The site on the uncharacterized Bacillus subtilis protein YwmC poses a problem of mixed chemistry. Its helices and loops place nonpolar side chains among small hydroxyl groups and charges of both signs, so a binder has to cover greasy surface while compensating the polar groups that it takes out of water.

The binder is a nanobody (VHH) with three variable loops, CDR1, CDR2 and CDR3. All structures here, and all verdicts on whether binding rises, falls or holds, are computed rather than measured.

Target sequence: AEKTETEAKAPANVAVLLDASGSMAKRIDGVSKFNSAKKEISKFASSLPEGTQVKMSVFGSEGNNKNSGKVQSCEAIRNVYGFQSFNEQSFLNSLNTIGPTGWTPIAKALNEAKSSFDQLDAKGEKVVYLLTDGEETCGGNPIKTAKELQKDNITVNVIGFDYKEGYKGQLNAIAKVGGGEYFPAYTQKDVEKIFTQQSLMLSK

Starting binder: EVQLVESGGGLVQPGRSLTLSCAASGFTTGILGAGWYRQAPGKQRELVAAILRSVTKYADSVKGRFTISRDNAKNSIYLQMNSLRPEDTALYYCAAREYGGRRDYWGQGTQVTVSS

Folding the sequences together gives this model.
């Protein structure tokens, strides 16, 4: 078994960063953007190739979306599922207590992912999927942070879920500088299609 | 016990068509995704086509000539191979991934030989 794996490409290491800011409570087709995203991330993780290490963090999940809650919210990066093989029950249990609440600390979330990859002693590609509906609101510089990840051979992909600036905005720039791709999504079905394509791309 | 059984291989002339079938059984939660891989003598196994839900992916060398499809009612995965070339000669394997599982399953393979 181990000898056959030395000849095959190592599985990818995948980090998903999910926006839990207040705007993610908006409903599309009767379901909040946050709940749509949680469902599609779980489906994505379950579809990844055997041996893939999966991590998930949620950002902006505490405080509130007013100035009084900004400090707490902007510090709220929660690593809800550390790098490990996907286990559906454990993954879903980790997400059950989190809802969309606060502000949008994208740069801090990217830094947390970088730190997690720095501690990971595994071969294979290092890939981030940032899923958000908005731009940085906590004073960080996510474009600069994405470049730092790229220098460490960490690819940063961005899914803009109901993101109004599209290809002209910050999210597209984060992806380009991070060596990845920007994916606009407007419905839950769009998110499903994007993640399905990405799972297939990671299946080698 | 999960089982994937390929069929439909054989010897064909260049330019002709062939359909490969993969019968799947033993999956308790259904098939999440499936694919066809091939391995020619002396070469590494390579992905030919894959399907996950309704999304497909093809190797560049087969785009426009090969089509992957699936029949969920029959638990079967197909590869339609048109305009066959000698370079397509290989042992073709079916592979599948079960819902919720972290394991890929493989068939034993079916030989395709394209020769005059």

Numbering runs sequentially along each chain and follows no antibody scheme. Every replacement is in the binder, and each mutant is built on the running best. At first that is the starting design, which has no reliable placement on the target.

## Mutant 1: L52T

When it comes to L52T, predicted binding gets worse. This CDR2 replacement trades leucine for a shorter, more polar side chain. Neither version docks convincingly, so a cost from lost nonpolar surface is only an inference.

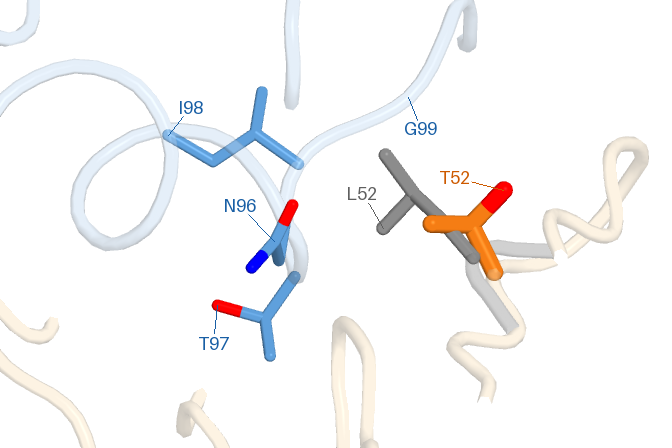
L52T near target Asn96, Thr97 and Ile98, with the earlier binder overlaid on the new pose, the old side chain gray, the new one orange and target residues blue. Throughout, dashed lines are the polar contacts of just the one model drawn; the description keeps to bonds found in a majority of the models.

## Mutant 2: G33I/K57M

Consider G33I/K57M, which leaves predicted binding about the same. The mutant does adopt a defined pose: Ile33 in CDR1 rests on target Leu200, and Met57 in CDR2 lies against target Leu200, Met201 and Lys204. Nonpolar side chains are plausible partners for that patch, but with no overall gain the starting design remains the running best.

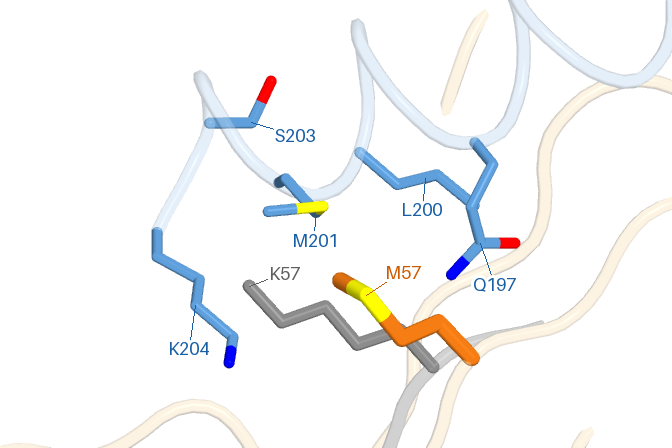
K57M beside target Leu200, Met201 and Lys204.

## Mutant 3: L32H/R97I/R102K

L32H/R97I/R102K versus the running best: predicted worse. CDR1 exchanges a leucine for a more polar histidine, while CDR3 loses one arginine to isoleucine and another to lysine. With no dependable pose, the loss cannot be assigned among them.

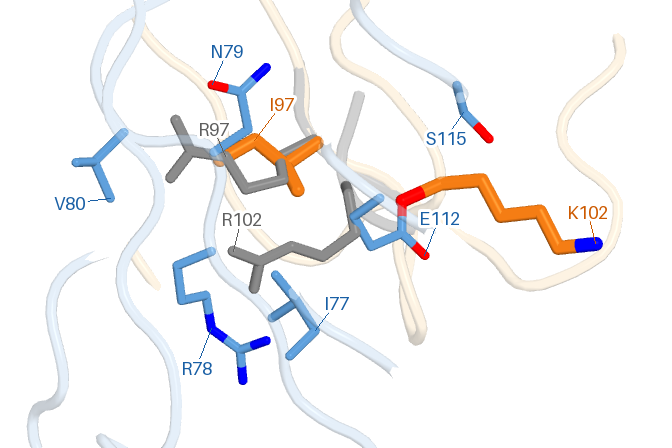
R97I and R102K near target Arg78, Asn79 and Glu112, with the earlier binder overlaid on the new pose.

## Mutant 4: R53E/R102L

After R53E/R102L, the binder is expected to bind more loosely. The charge at position 53 in CDR2 reverses, and position 102 in CDR3 becomes nonpolar. Losing positive charge may matter, but there are no trustworthy contacts to check this against.

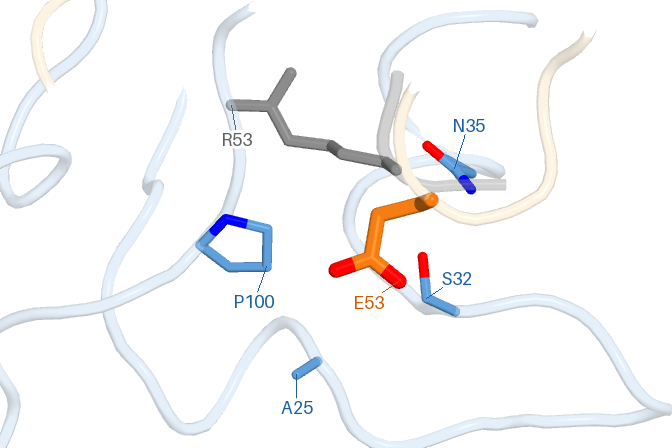
R53E near target Ala25, Ser32 and Asn35, with the earlier binder overlaid on the new pose.

## Mutant 5: R53T/D104S

Now, with R53T/D104S, modelled binding weakens. Small hydroxyl side chains replace a positive charge in CDR2 and a negative one in CDR3. Net charge is preserved, which suggests that the particular side chains matter, though the placement is too uncertain to say how.

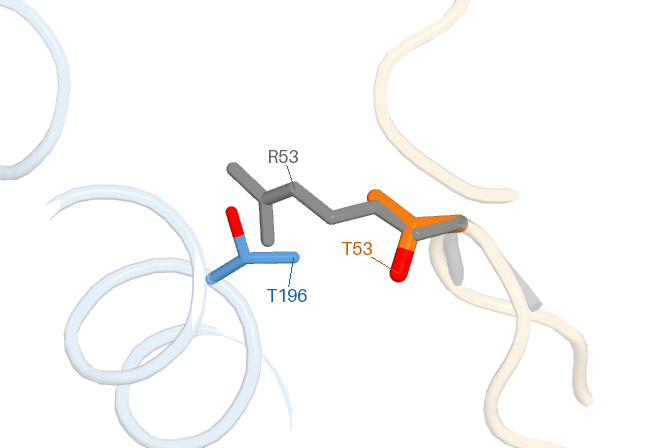
R53T near target Thr196, with the earlier binder overlaid on the new pose.

## Mutant 6: R102K/R103N

Consider R102K/R103N, which is predicted to worsen binding. Neighboring CDR3 arginines give up their guanidinium groups, versatile hydrogen-bond donors, and only position 102 stays charged. No settled interface is available to explain the result.

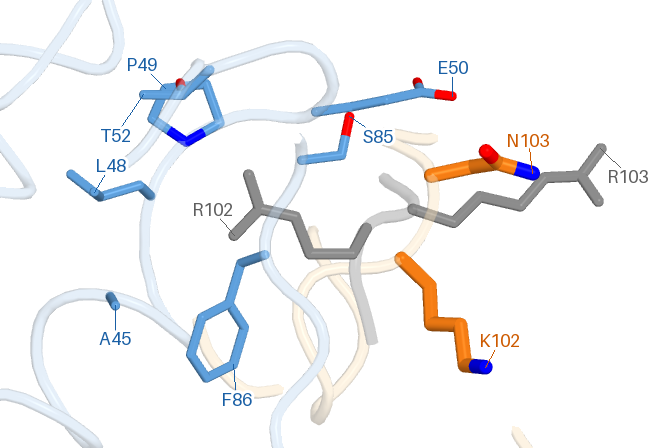
R102K/R103N near target Leu48, Pro49, Glu50 and Phe86.

## Mutant 7: L52D/V55I/G100N

L52D/V55I/G100N against the running best: computed to be worse. CDR2 gains a carboxylate at position 52 and a little bulk at 55, while CDR3 loses a flexible glycine. The result fits a preference for leucine at 52, but the pose is unresolved and either companion replacement could contribute.

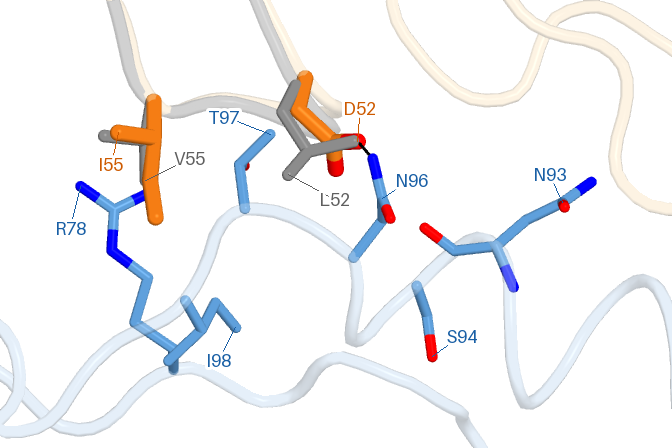
L52D and V55I near target Arg78, Asn96 and Thr97, with the earlier binder overlaid on the new pose.

## Mutant 8: R102I

After R102I, the binder is expected to bind much as before. It still finds no clear position on the target. At this stage the charge at CDR3 position 102 appears dispensable, but isoleucine offers no advantage and is not kept.

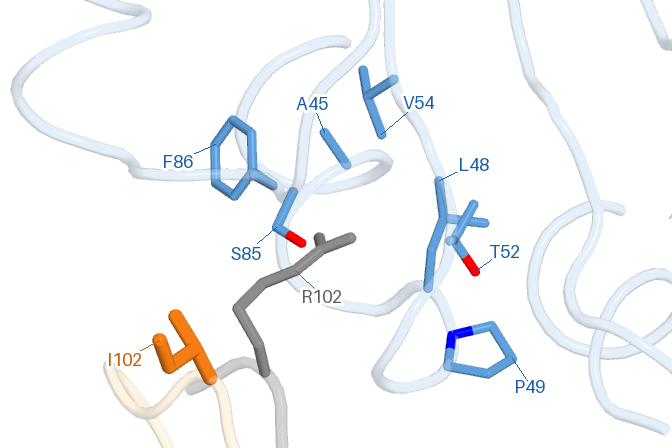
R102I near target Leu48, Pro49 and Phe86.

## Mutant 9: L52V

When it comes to L52V, computed binding declines. Valine keeps position 52 nonpolar, so polarity alone cannot account for all the results there. Valine, threonine and aspartate each offer less hydrocarbon than leucine, suggesting that nonpolar reach matters, although this mutant has no firm pose to confirm it.

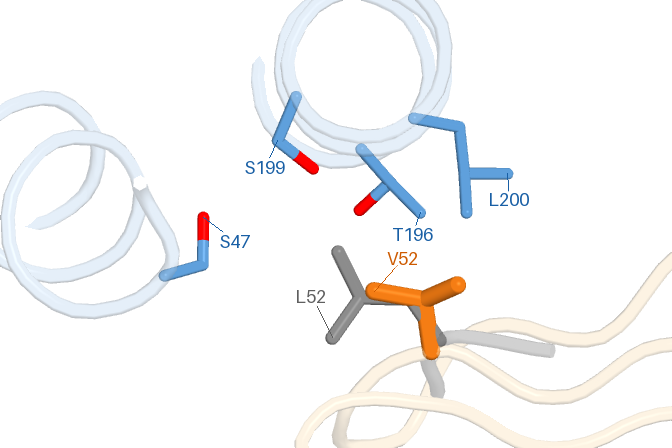
L52V near target Ser47, Thr196 and Leu200.

## Mutant 10: R53Y/S54D/K57R

Consider R53Y/S54D/K57R, which slightly improves predicted binding. CDR2 now has a defined place on the target. Tyr53 leans on target Thr196, while Arg57 lies against target Leu200 and Met201 and hydrogen-bonds to their backbone. Binder Asp54 makes no lasting contact.

Arginine plausibly suits this spot because its stem can cover nonpolar atoms while its tip reaches carbonyl oxygens. No single replacement can be credited, and all three pass into the new running best.

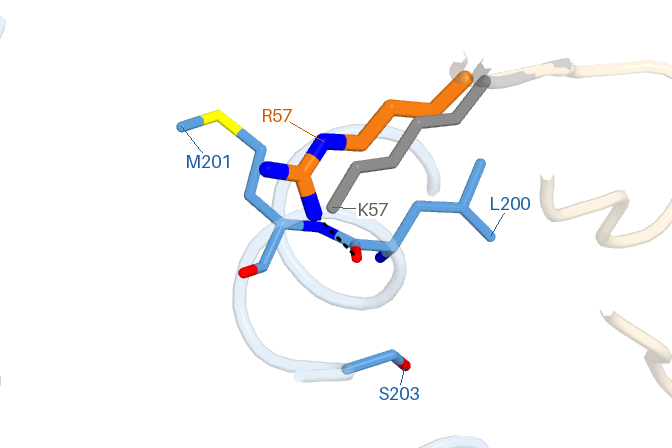
K57R beside target Leu200, Met201 and Ser203.

## Mutant 11: V55L/R103T

V55L/R103T versus the running best: predicted far worse. Beforehand, Val55 in CDR2 sits against target Thr196 and Leu200, and Arg103 in CDR3 contacts target Glu50. Afterward, the binder has no reliable pose. Leucine may crowd a space that fits valine, or threonine may remove a useful positive charge beside the glutamate. The pair does not separate these explanations.

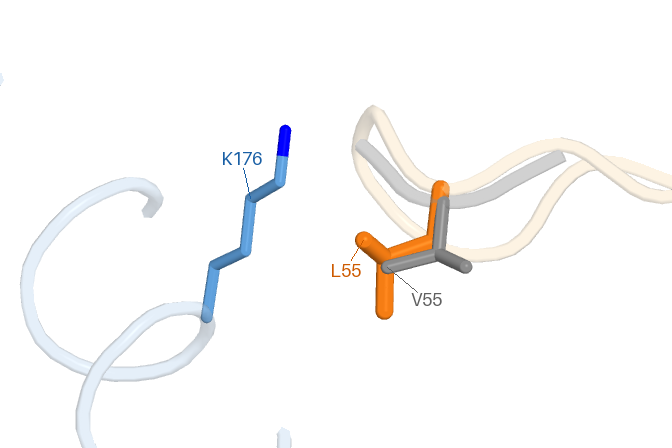
V55L near target Lys176, with the earlier binder overlaid on the new pose.

## Mutant 12: Y53R

After Y53R, the binder is predicted to bind more tightly. Where tyrosine only rests on target Thr196, arginine hydrogen-bonds to it and also lies against target Glu192, forming a salt bridge. Binder Val55 adds a contact with target Gln197.

The new polar interactions apparently outweigh the nearby positive charge of target Lys43. This single replacement restores the starting residue and becomes the running best, which suggests that mutant 10 gains despite its tyrosine.

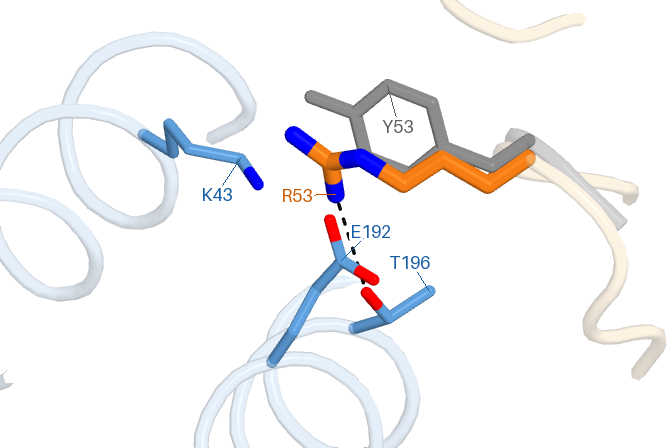
Y53R among target Lys43, Glu192 and Thr196.

## Mutant 13: G33I/A34G

Now, with G33I/A34G, modelled binding gets better. In CDR1, Gly33 has no persistent contact, whereas Ile33 reaches target Leu200. Position 34 has no stable partner in either form. Binder Arg97 trades its hydrogen bond to target Ser203 for bonds to the backbone of target Ser46 and Leu48, and binder Asp104 loses its packing against target Glu50.

Fuller burial of the target leucine is a reasonable explanation, but the effect of Gly34 is not isolated. Both replacements are carried forward.

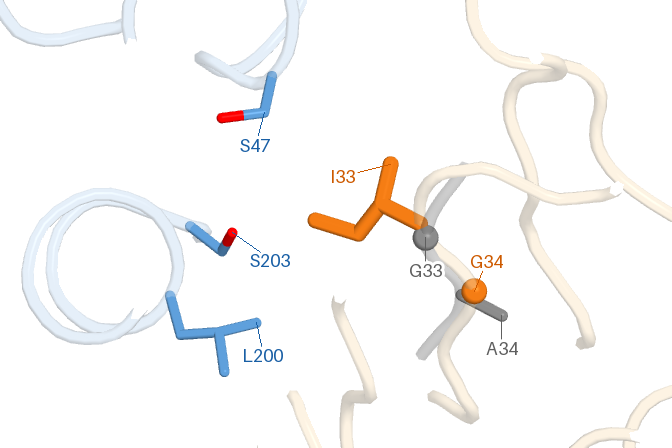
G33I/A34G near target Ser47, Leu200 and Ser203.

## Mutant 14: D104K

Consider D104K, which is predicted to weaken binding. Asp104 in CDR3 hydrogen-bonds through its backbone to target Glu50, despite their like charges. Lys104 loses that bond, forms no salt bridge and only grazes target Lys204.

Binder Ile33, Tyr37 and Leu52 also lose their contacts with target Leu200, Lys204 and Ser47, respectively. New contacts from binder Gln44, Arg53 and Arg97 to target Lys9, Thr196 and Ser47, in that order, evidently do not compensate. Reversing an apparently repulsive charge seems to disturb the wider fit, and Asp104 stays.

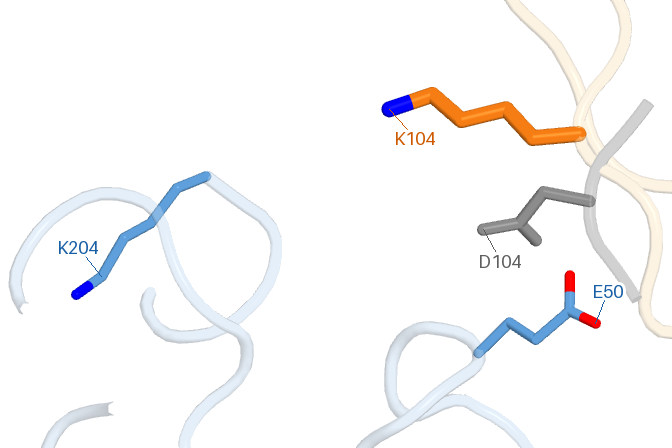
D104K near target Glu50 and Lys204.

## Mutant 15: G30D/G34A/R103P

G30D/G34A/R103P against the running best: computed to be worse. CDR1 positions 30 and 34 make no regular contact before or after, and Pro103 merely brushes target Glu50, as Arg103 does by this stage.

The differences lie elsewhere. Binder Leu52 leaves target Ser47, and the backbone of binder Asp104 loses its bond to target Glu50. Binder Arg97 shifts a hydrogen bond from the backbone of target Ser46 to that of Ser47 and meets target Pro49. Removing glycines and adding proline restricts backbone shape, which may reposition the loops.

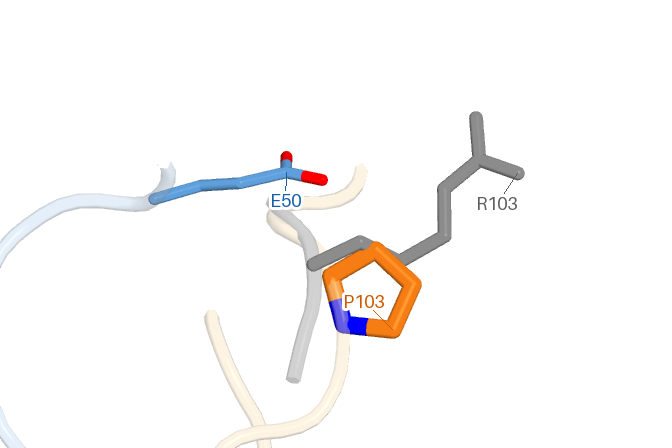
R103P beside target Glu50.

## Mutant 16: T28K/R57M

After T28K/R57M, the binder is expected to bind about as before. CDR1 position 28 has no consistent target partner with either residue. Met57 gives up arginine's hydrogen bonds to the backbone of target Leu200, Met201 and Ser203, but still covers the first two and reaches target Lys204.

In the binder framework, Tyr37 swaps its contact with target Lys204 for a bond to the backbone of target Ser203, and Gln39 bonds to the backbone of target Thr4 and Glu5. Binder Arg53 and Val55 lose packing against target Glu192 and Gln197, respectively. Gains and losses appear to cancel, and the running best is unchanged.

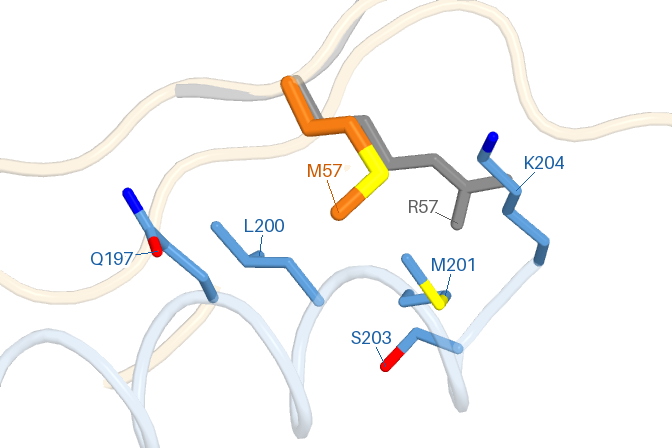
R57M beside target Leu200, Met201, Ser203 and Lys204.

## Mutant 17: R57M/Y99R

When it comes to R57M/Y99R, predicted binding improves. Met57 again lies on target Leu200 and Met201 without arginine's hydrogen bonds, and binder Tyr37 again moves from target Lys204 to the Ser203 backbone. Binder Leu47 now meets target Lys204, binder Asp104 regains its packing against target Glu50, and binder Val55 leaves target Gln197.

Neither tyrosine nor arginine at CDR3 position 99 holds a target contact. Comparison with mutant 16 suggests an indirect benefit from Arg99 or a cost from Lys28, but the contacts do not settle which. Both replacements are kept.

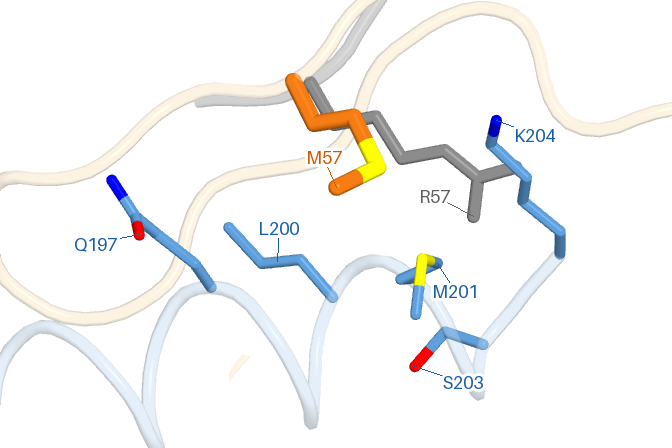
R57M beside target Gln197, Leu200, Met201 and Lys204.

## The resulting design

Mutant 17 is the overall best. It differs from the start by G33I/A34G/S54D/K57M/Y99R and is predicted to bind far better, with moderate confidence in the modelled interface.

Final binder: EVQLVESGGGLVQPGRSLTLSCAASGFTTGILIGGWYRQAPGKQRELVAAILRDVTMYADSVKGRFTISRDNAKNSIYLQMNSLRPEDTALYYCAARERGGRRDYWGQGTQVTVSS

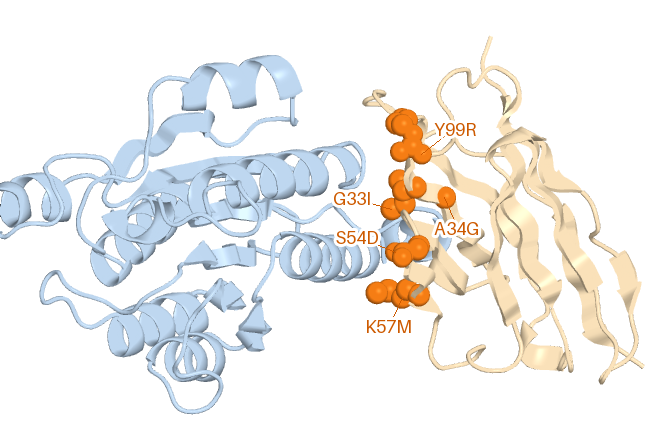
The whole final complex, with the target pale blue, the binder pale orange and side chains that differ from the start as orange spheres.

## What this target wants

The predictions favor a nonpolar cluster around target Leu200, supplied by binder Ile33, Leu52, Val55 and Met57 and extending to target Thr196 and Met201. Size appears to matter, since leucine outperforms both valine and threonine at position 52. Position 57 accepts a long side chain, either arginine or methionine.

Around that cluster they favor polar anchors. The best supported is binder Arg53, paired with target Glu192 and Thr196. Binder Asp104 is preferred to lysine beside target Glu50, where the hydrogen bonds involve backbone atoms. Binder Arg97 and Tyr37 also bond to target backbone, although neither is tested alone. Binder Gly34, Asp54 and Arg99 arrive with other replacements and hold no steady contacts, so their individual value is unknown.

The predictions argue against shortening Leu52, giving up Arg53 or reversing the charge of Asp104 in the binder. They also disfavor the combinations G30D/G34A/R103P and, most strongly, V55L/R103T.